The target is beta-mammal toxin Css4.

Target sequence: MNSLLMITACLALVGTVWAKEGYLVNSYTGCKFECFKLGDNDYCLRECRQQYGKGSGGYCYAFGCWCTHLYEQAVVWPLPNKTCNGK

Starting antibody Fv, with its heavy chain (HC) and light chain (LC) each numbered sequentially: VH: QVQLVQSGAEVKKPGASVKVSCKASGYTSTDSDINWVRQAPGQGLEWMGEIYIDNGYTYYDEKFQGRVTMTRDTSISTAYMELSRLRSDDTAVYYCARSEYDDQGAIKYWGQGTTVTVSS VL: DIQMTQSPSFLSASVGDRVTITCRASQSIHNLLAWYQQKPEKAPKRLIYKASTLDSGVPSRFSGSGSGTEFTLTISSLQPEDFATYYCQQAFGLQSTFGQGTKLEIK

All structures and binding outcomes here are computed predictions, and none has been measured.

Candidate 1 carries HC D102E in CDR-H3. Versus the starting design, it is predicted to be about an equally good binder. Aspartate and glutamate alike only graze target H69, so the longer acid finds no new partner. Nearby, HC Q104 gains a hydrogen bond and packing with target H69, while LC L32 loses its packing on target Y71 and LC F92 comes off target Q51. These shifts may offset one another. The starting design remains the current lead.

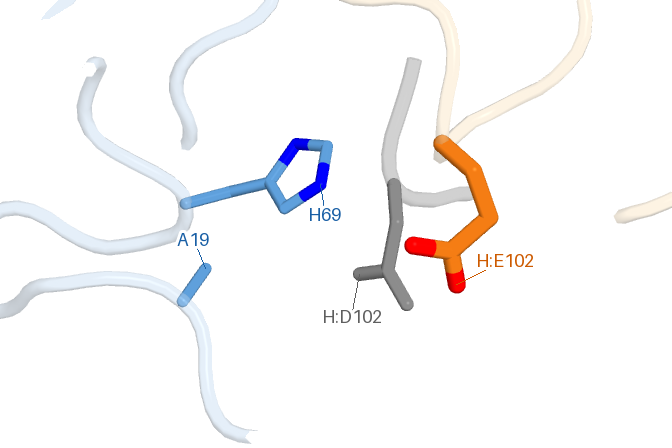
HC D102E beside target A19 and H69, with the old side chain in gray, the new one in orange and target residues in blue. Dashes in these pictures mark polar contacts in a single prediction; the discussion ignores those that don't recur across predictions.

Candidate 2 combines HC N55S, HC Y101W, LC H30Y and LC A91L. With these adopted, the target is expected to be held more tightly. In CDR-H2, HC N55 only skims target D42 and L45, whereas serine hydrogen-bonds to D42. In CDR-L3, LC A91 hardly meets the target, whereas leucine packs against target K54 and forms a backbone-to-backbone hydrogen bond with it. HC W101 and LC Y30 keep their predecessors' packing on target H69 and Y71, respectively, but lose the hydrogen bonds. HC Y57 also settles against target D42 and L45, and framework residue HC W47 against target K54. A closer fit around target D42 and K54 may explain the gain, though no single substitution can be credited. All four are carried forward in the current lead.

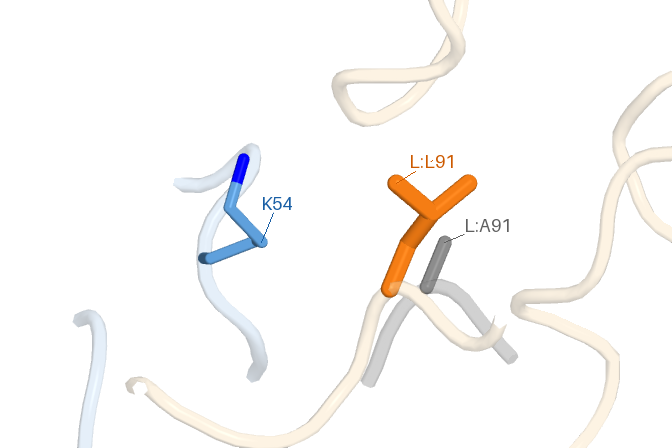
LC A91L beside target K54.

Candidate 3 pairs HC Q104Y in CDR-H3 with LC N31W in CDR-L1. The predicted effect is that binding gets much weaker. In the current lead, HC Q104 hydrogen-bonds to the backbone of target H69, and LC N31 lies at the edge of target Y71. The variant yields no reliable model of the complex, so its contacts are unknown. Either large ring could crowd this part of the interface. Neither substitution is kept.

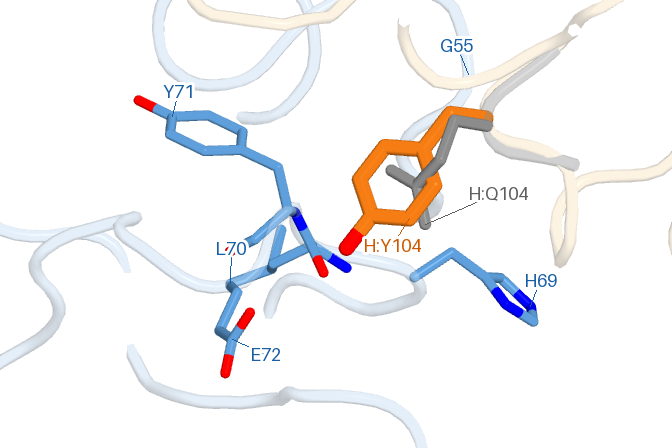
HC Q104Y, overlaid on the earlier design's pose, with target G55, H69, L70, Y71 and E72.

Candidate 4 makes HC S55N and HC Y57H, both in CDR-H2. The pair pushes computed binding sharply downward. It removes the serine that hydrogen-bonds to target D42 and the tyrosine that lies across target D42, L45 and R46. The new side chains cannot be placed with confidence. Histidine's smaller, more polar ring may cover this helix less well, but its effect cannot be separated from the return to asparagine. The current lead stands.

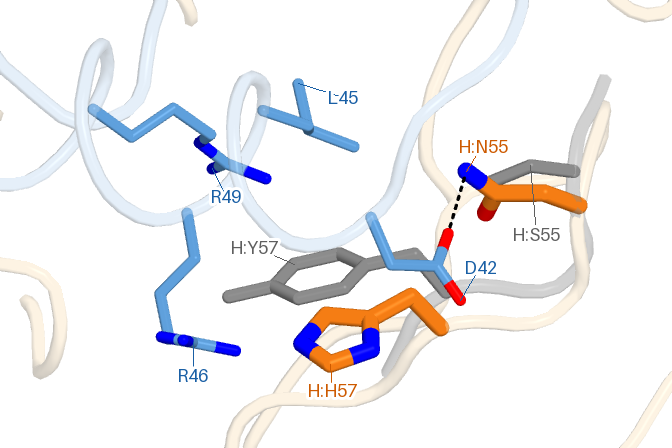
HC Y57H and HC S55N with target D42, L45, R46 and R49.

Candidate 5 makes HC Q104G and HC I107M, both in CDR-H3. Given these substitutions, predicted binding rises. Glycine gives up the glutamine's hydrogen bond to the backbone of target H69 and only brushes target G55. Neither isoleucine nor methionine at HC 107 touches the target consistently. The new contacts appear elsewhere, with HC Y59 against target R46 and HC W101 against target A19. Glycine may let the loop settle more comfortably, although an indirect effect of methionine is also possible. This candidate becomes the current lead.

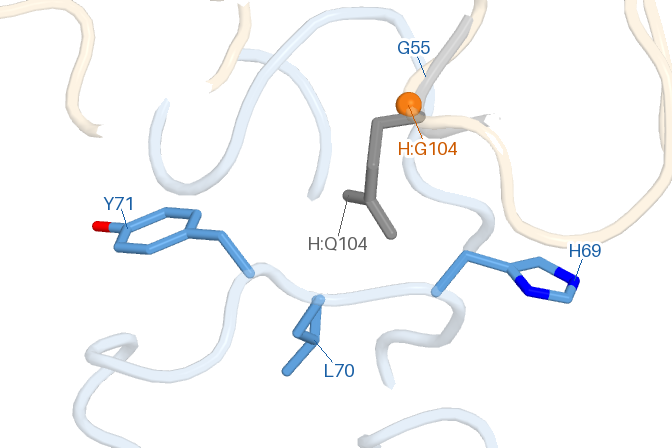
HC Q104G with target G55, H69, L70 and Y71.

Candidate 6 pairs HC G104S with LC L91V. Following these substitutions, the modelled complex shows greatly impaired binding. The local contacts do not explain it: serine skims target G55 as glycine does, and valine retains leucine's packing and backbone hydrogen bond with target K54. Farther away, HC S55 and HC Y57 lose their hold on target D42, and HC Y59 leaves target R46. This suggests that small changes in the CDR3 loops can shift how CDR-H2 sits. Both substitutions are dropped.

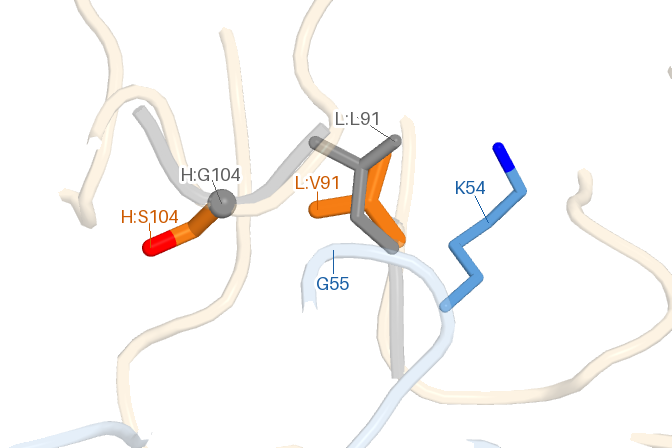
LC L91V and HC G104S with target K54 and G55.

Candidate 7 combines HC S55N, HC W101Y, HC D102E and LC Y30H. Versus the current lead, it is predicted to be the weaker binder. HC N55 lacks the serine's hydrogen bond to target D42, and HC E102 gives up the aspartate's hydrogen bond to target H69 and its packing on A19. HC Y101 also leaves target A19, but keeps H69, hydrogen-bonds to R49 and lies against R49, G55 and G57. LC H30 regains a hydrogen bond to target Y71. Elsewhere, HC Y52 meets target R49, while HC N35 loses its bond to target K54 and HC Y59 its contact with target R46. The new contacts apparently fail to repay the losses, and the set is not kept.

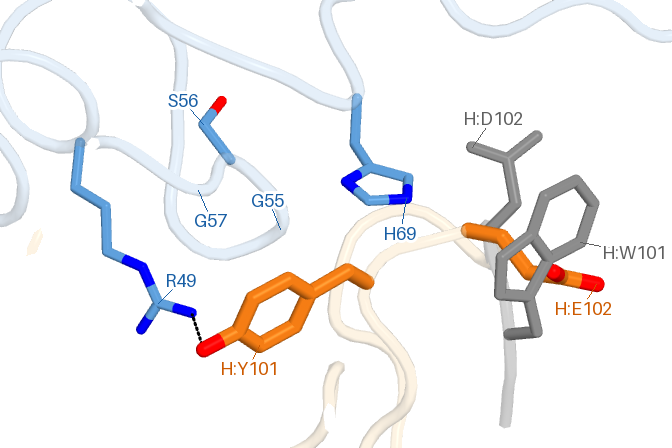
HC W101Y and HC D102E with target R49, G55, S56, G57 and H69, the old binder overlaid on the new pose.

Candidate 8 pairs HC N35Y in CDR-H1 with HC Y57D. Should these be adopted, the target is expected to be held far more weakly. In the current lead, HC N35 hydrogen-bonds to target K54, and HC Y57 covers target D42, L45 and R46. No dependable bound structure emerges for the variant. Tyrosine may be too large beside target K54, and aspartate would bring a negative charge near target D42. The current lead is unchanged.

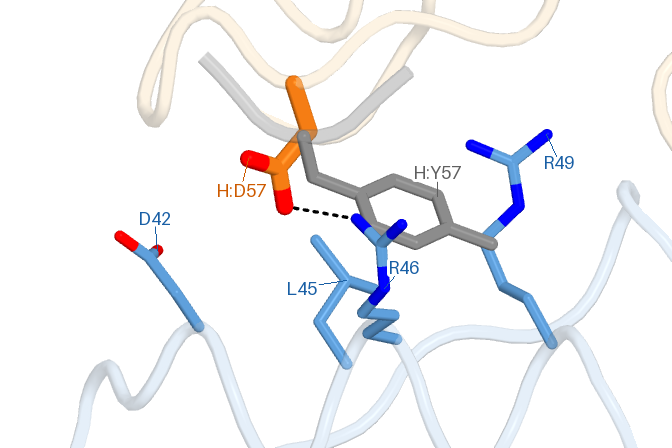
HC Y57D with target D42, L45, R46 and R49.

Candidate 9 carries HC D102E alone. The predicted effect is that binding gets stronger. HC D102 rests on target A19 and hydrogen-bonds to target H69, while glutamate only grazes H69, so the benefit seems indirect. HC W101 moves off target A19 and onto G55 and G57, where the lack of side chains lets a flat ring approach the backbone. HC D31 gains packing on target H69, and a close like-charge pairing between HC D54 and target D40 disappears. The same substitution is neutral in candidate 1, so its value appears to depend on the surrounding sequence. It joins the current lead.

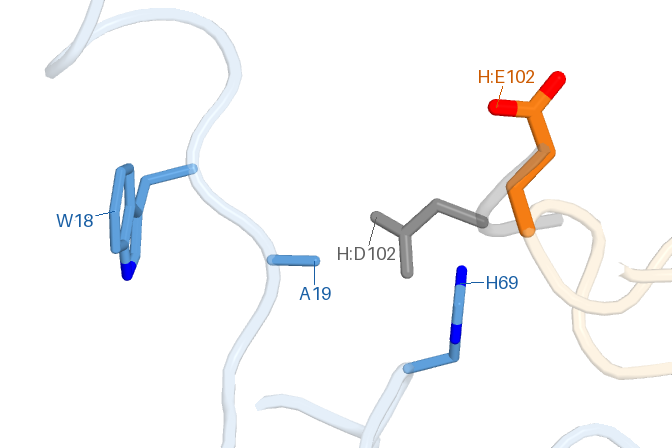
HC D102E with target W18, A19 and H69.

Candidate 10 carries LC F92Y in CDR-L3. Basically, it pushes predicted binding neither up nor down. Phenylalanine packs against target Q51 and Y52. Tyrosine keeps the Y52 contact and replaces the packing on Q51 with a hydrogen bond to its backbone. The trade looks even, perhaps because a polar group must shed water to make such a bond. The current lead keeps LC F92.

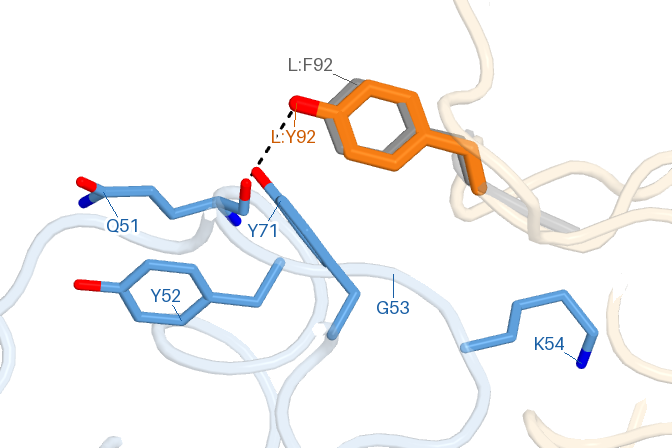
LC F92Y with target Q51, Y52, G53, K54 and Y71.

Candidate 11 combines HC E50Y, HC Y57S, LC Y30I and LC L94N. Given this set, computed binding drops steeply. It removes the CDR-H2 glutamate that forms salt bridges with target R49 and K54. It also replaces side chains that supply packing: HC Y57 on target D42, L45 and R46, LC Y30 on target Y71, and LC L94 on target R49 and Q50. The variant's placement is too uncertain to read contacts from. Lost charge pairing and lost nonpolar surface are both plausible causes, and none of the set is kept.

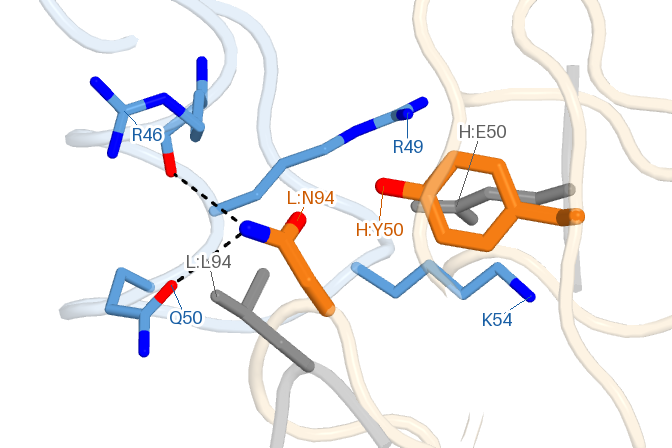
LC L94N and HC E50Y with target R46, R49, Q50 and K54.

Candidate 12 combines HC Y57K, HC W101Y, LC L91N and LC L94F. Following these substitutions, the complex is predicted to show severely impaired binding. In the current lead, HC Y57 and LC L94 lie along the target helix, HC W101 spans target L45, G55, G57 and H69, and LC L91 bonds to target K54 through the backbone. The variant has no trustworthy bound arrangement, and the loss cannot be assigned to any one substitution. The current lead stays.

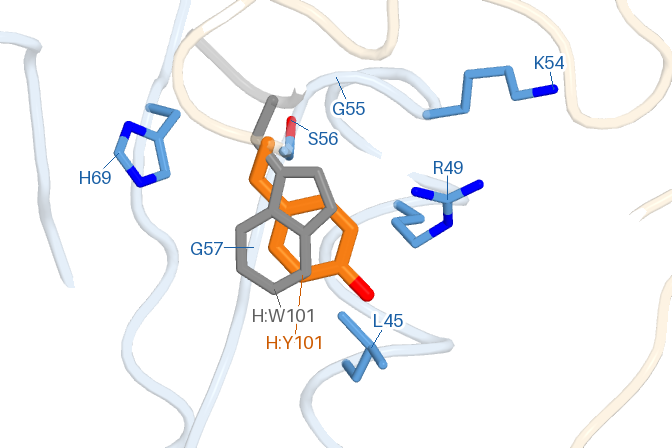
HC W101Y with target L45, R49, K54, G55, S56, G57 and H69.

Candidate 13 carries HC Y57K alone. Versus the current lead, it is predicted to be much the weaker binder. Tyrosine covers target D42, L45 and R46, whereas lysine makes no lasting contact, and neighbouring HC S55 loses its hydrogen bond to target D42. New packing of HC W101 on target R49 and LC F92 on target Y71 does not compensate. A flexible, charged chain probably cannot replace the ring's broad face, and target R46 may repel it. HC Y57 is retained.

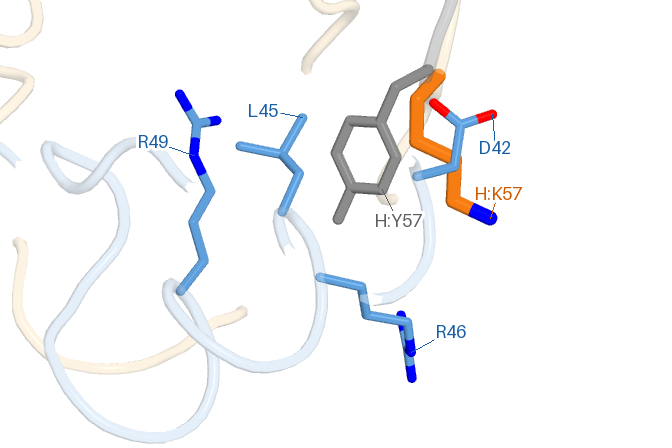
HC Y57K with target D42, L45, R46 and R49.

Candidate 14 carries LC L91Y. This pushes modelled binding far downward. The leucine's backbone hydrogen-bonds to that of target K54, and with tyrosine the complex cannot be modelled reliably. Tyrosine has the same backbone groups, so the likelier problem is a side chain too bulky for the space beside target K54. LC L91 stays in place.

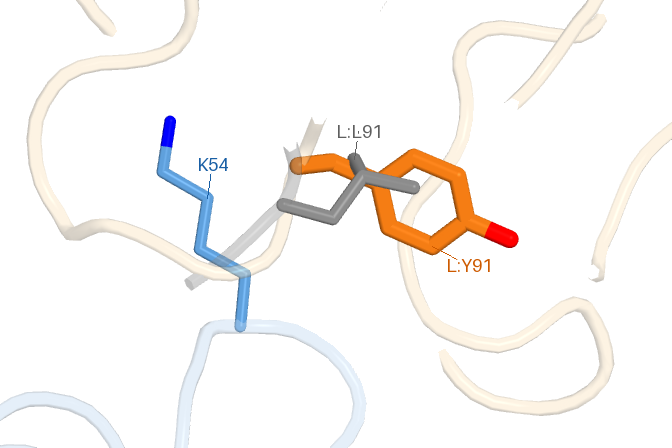
LC L91Y beside target K54.

Candidate 15 carries LC Y30K in CDR-L1. Given this substitution, predicted binding stays about level. Lysine packs against target Y71 as tyrosine does, presumably through the hydrocarbon part of its side chain, although LC F92 loses contact with target Q51. An aromatic ring therefore seems dispensable at LC 30. With no clear gain, the current lead keeps tyrosine.

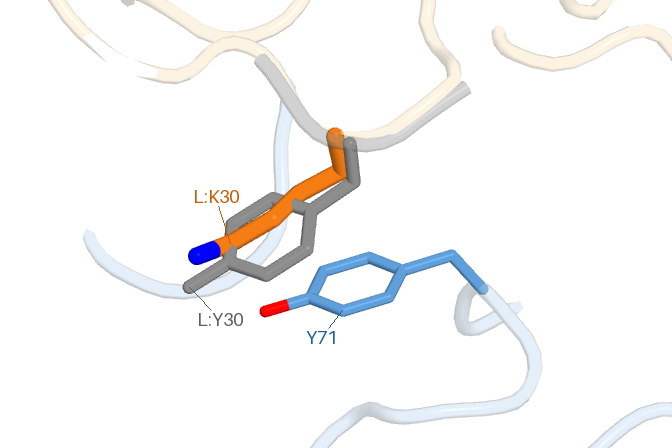
LC Y30K beside target Y71.

Candidate 16 pairs HC E102D with LC L32I in CDR-L1. Following these substitutions, the modelled complex shows greatly impaired binding. Glutamate at HC 102 grazes target H69, aspartate grazes target A19 and H69, and both isomers at LC 32 rest on target Y71, so the contacts do not explain the loss. Undoing the substitution from candidate 9 should account for some of it, and isoleucine's branching near the backbone may add to it. Neither is kept.

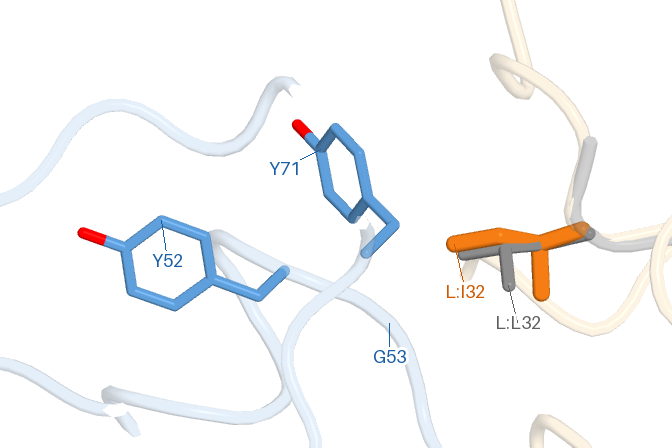
LC L32I with target Y52, G53 and Y71.

Candidate 17 carries HC Y57I. Versus the current lead, it is expected to be the weaker binder. Isoleucine preserves the packing on target D42 and R46 but does not reach L45, while HC Y59 and HC W101 pick up contacts with target R49. The loss is milder than with lysine, which suggests that a nonpolar side chain does part of the job and the larger ring does more. The current lead keeps HC Y57.

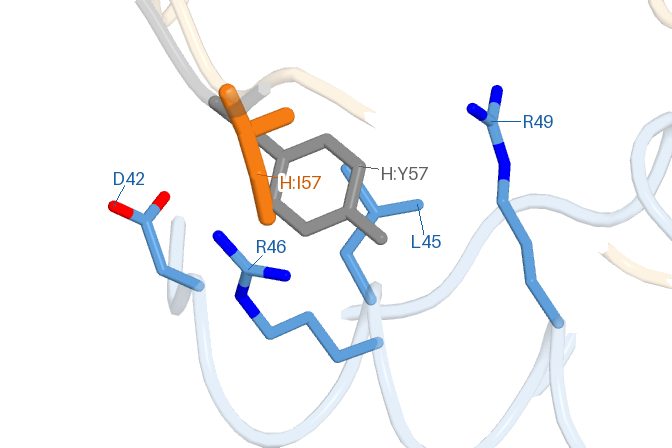
HC Y57I with target D42, L45, R46 and R49.

Candidate 18 pairs HC N35F with HC E50R. Should these be adopted, the target is predicted to be held far more weakly. In the current lead, HC N35 only brushes target K54, while HC E50 forms salt bridges with target R49 and K54. The variant cannot be positioned with confidence. Arginine would turn that attraction into repulsion, and phenylalanine may crowd the same site, but their shares are unknown. Both are dropped.

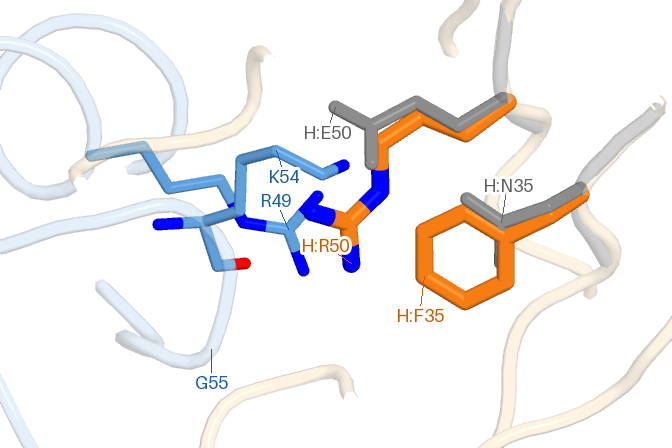
HC E50R and HC N35F, overlaid on the earlier design's pose, with target R49, K54 and G55.

The best design overall is candidate 9, which carries HC N55S, Y101W, D102E, Q104G and I107M together with LC H30Y and A91L. It is predicted to bind far better than the starting design, and its interface is modelled with confidence.

Final sequences: VH: QVQLVQSGAEVKKPGASVKVSCKASGYTSTDSDINWVRQAPGQGLEWMGEIYIDSGYTYYDEKFQGRVTMTRDTSISTAYMELSRLRSDDTAVYYCARSEWEDGGAMKYWGQGTTVTVSS VL: DIQMTQSPSFLSASVGDRVTITCRASQSIYNLLAWYQQKPEKAPKRLIYKASTLDSGVPSRFSGSGSGTEFTLTISSLQPEDFATYYCQQLFGLQSTFGQGTKLEIK

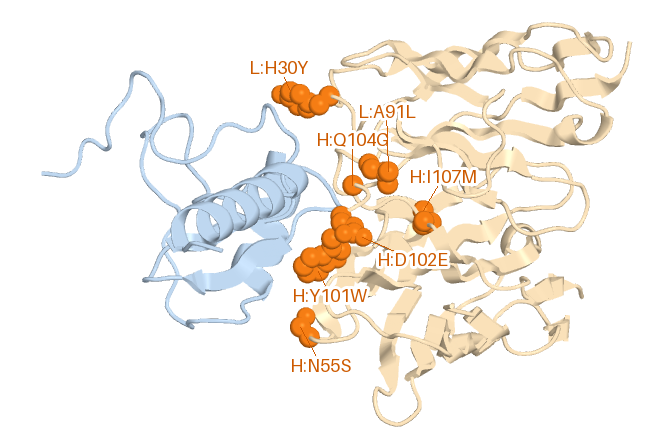
The whole final complex, with the target in pale blue, the binder in pale orange and side chains that differ from the start as orange spheres.

Against Css4, the predictions favor acidic side chains facing target R49 and K54: HC E50 pairs with both, and HC D33 with R49. Target K54 is also flanked by HC W47 and LC S96 and bonded through its backbone to LC L91, where leucine is preferred to tyrosine. Along the target helix, they favor a broad aromatic ring at HC 57 over target D42, L45 and R46, with a small hydrogen-bond donor at HC 55 for D42. HC Y52 and LC L94 add packing along the same helix.

In CDR-H3, the favored combination is tryptophan at HC 101 across target L45, G55, G57 and H69, glutamate at HC 102, glycine at HC 104 and methionine at HC 107, although only the glutamate is tested alone. There is more latitude at LC 30, where tyrosine or lysine can rest on target Y71, and at LC 92, where phenylalanine or tyrosine can meet target Q51 and Y52.

The predictions argue against giving up the tyrosine at HC 57 or placing one at LC 91. On the weaker evidence of combined substitutions, they also disfavor removing or reversing the charge at HC 50, putting large rings at HC 35, HC 104 or LC 31, and using beta-branched residues at LC 32 or LC 91.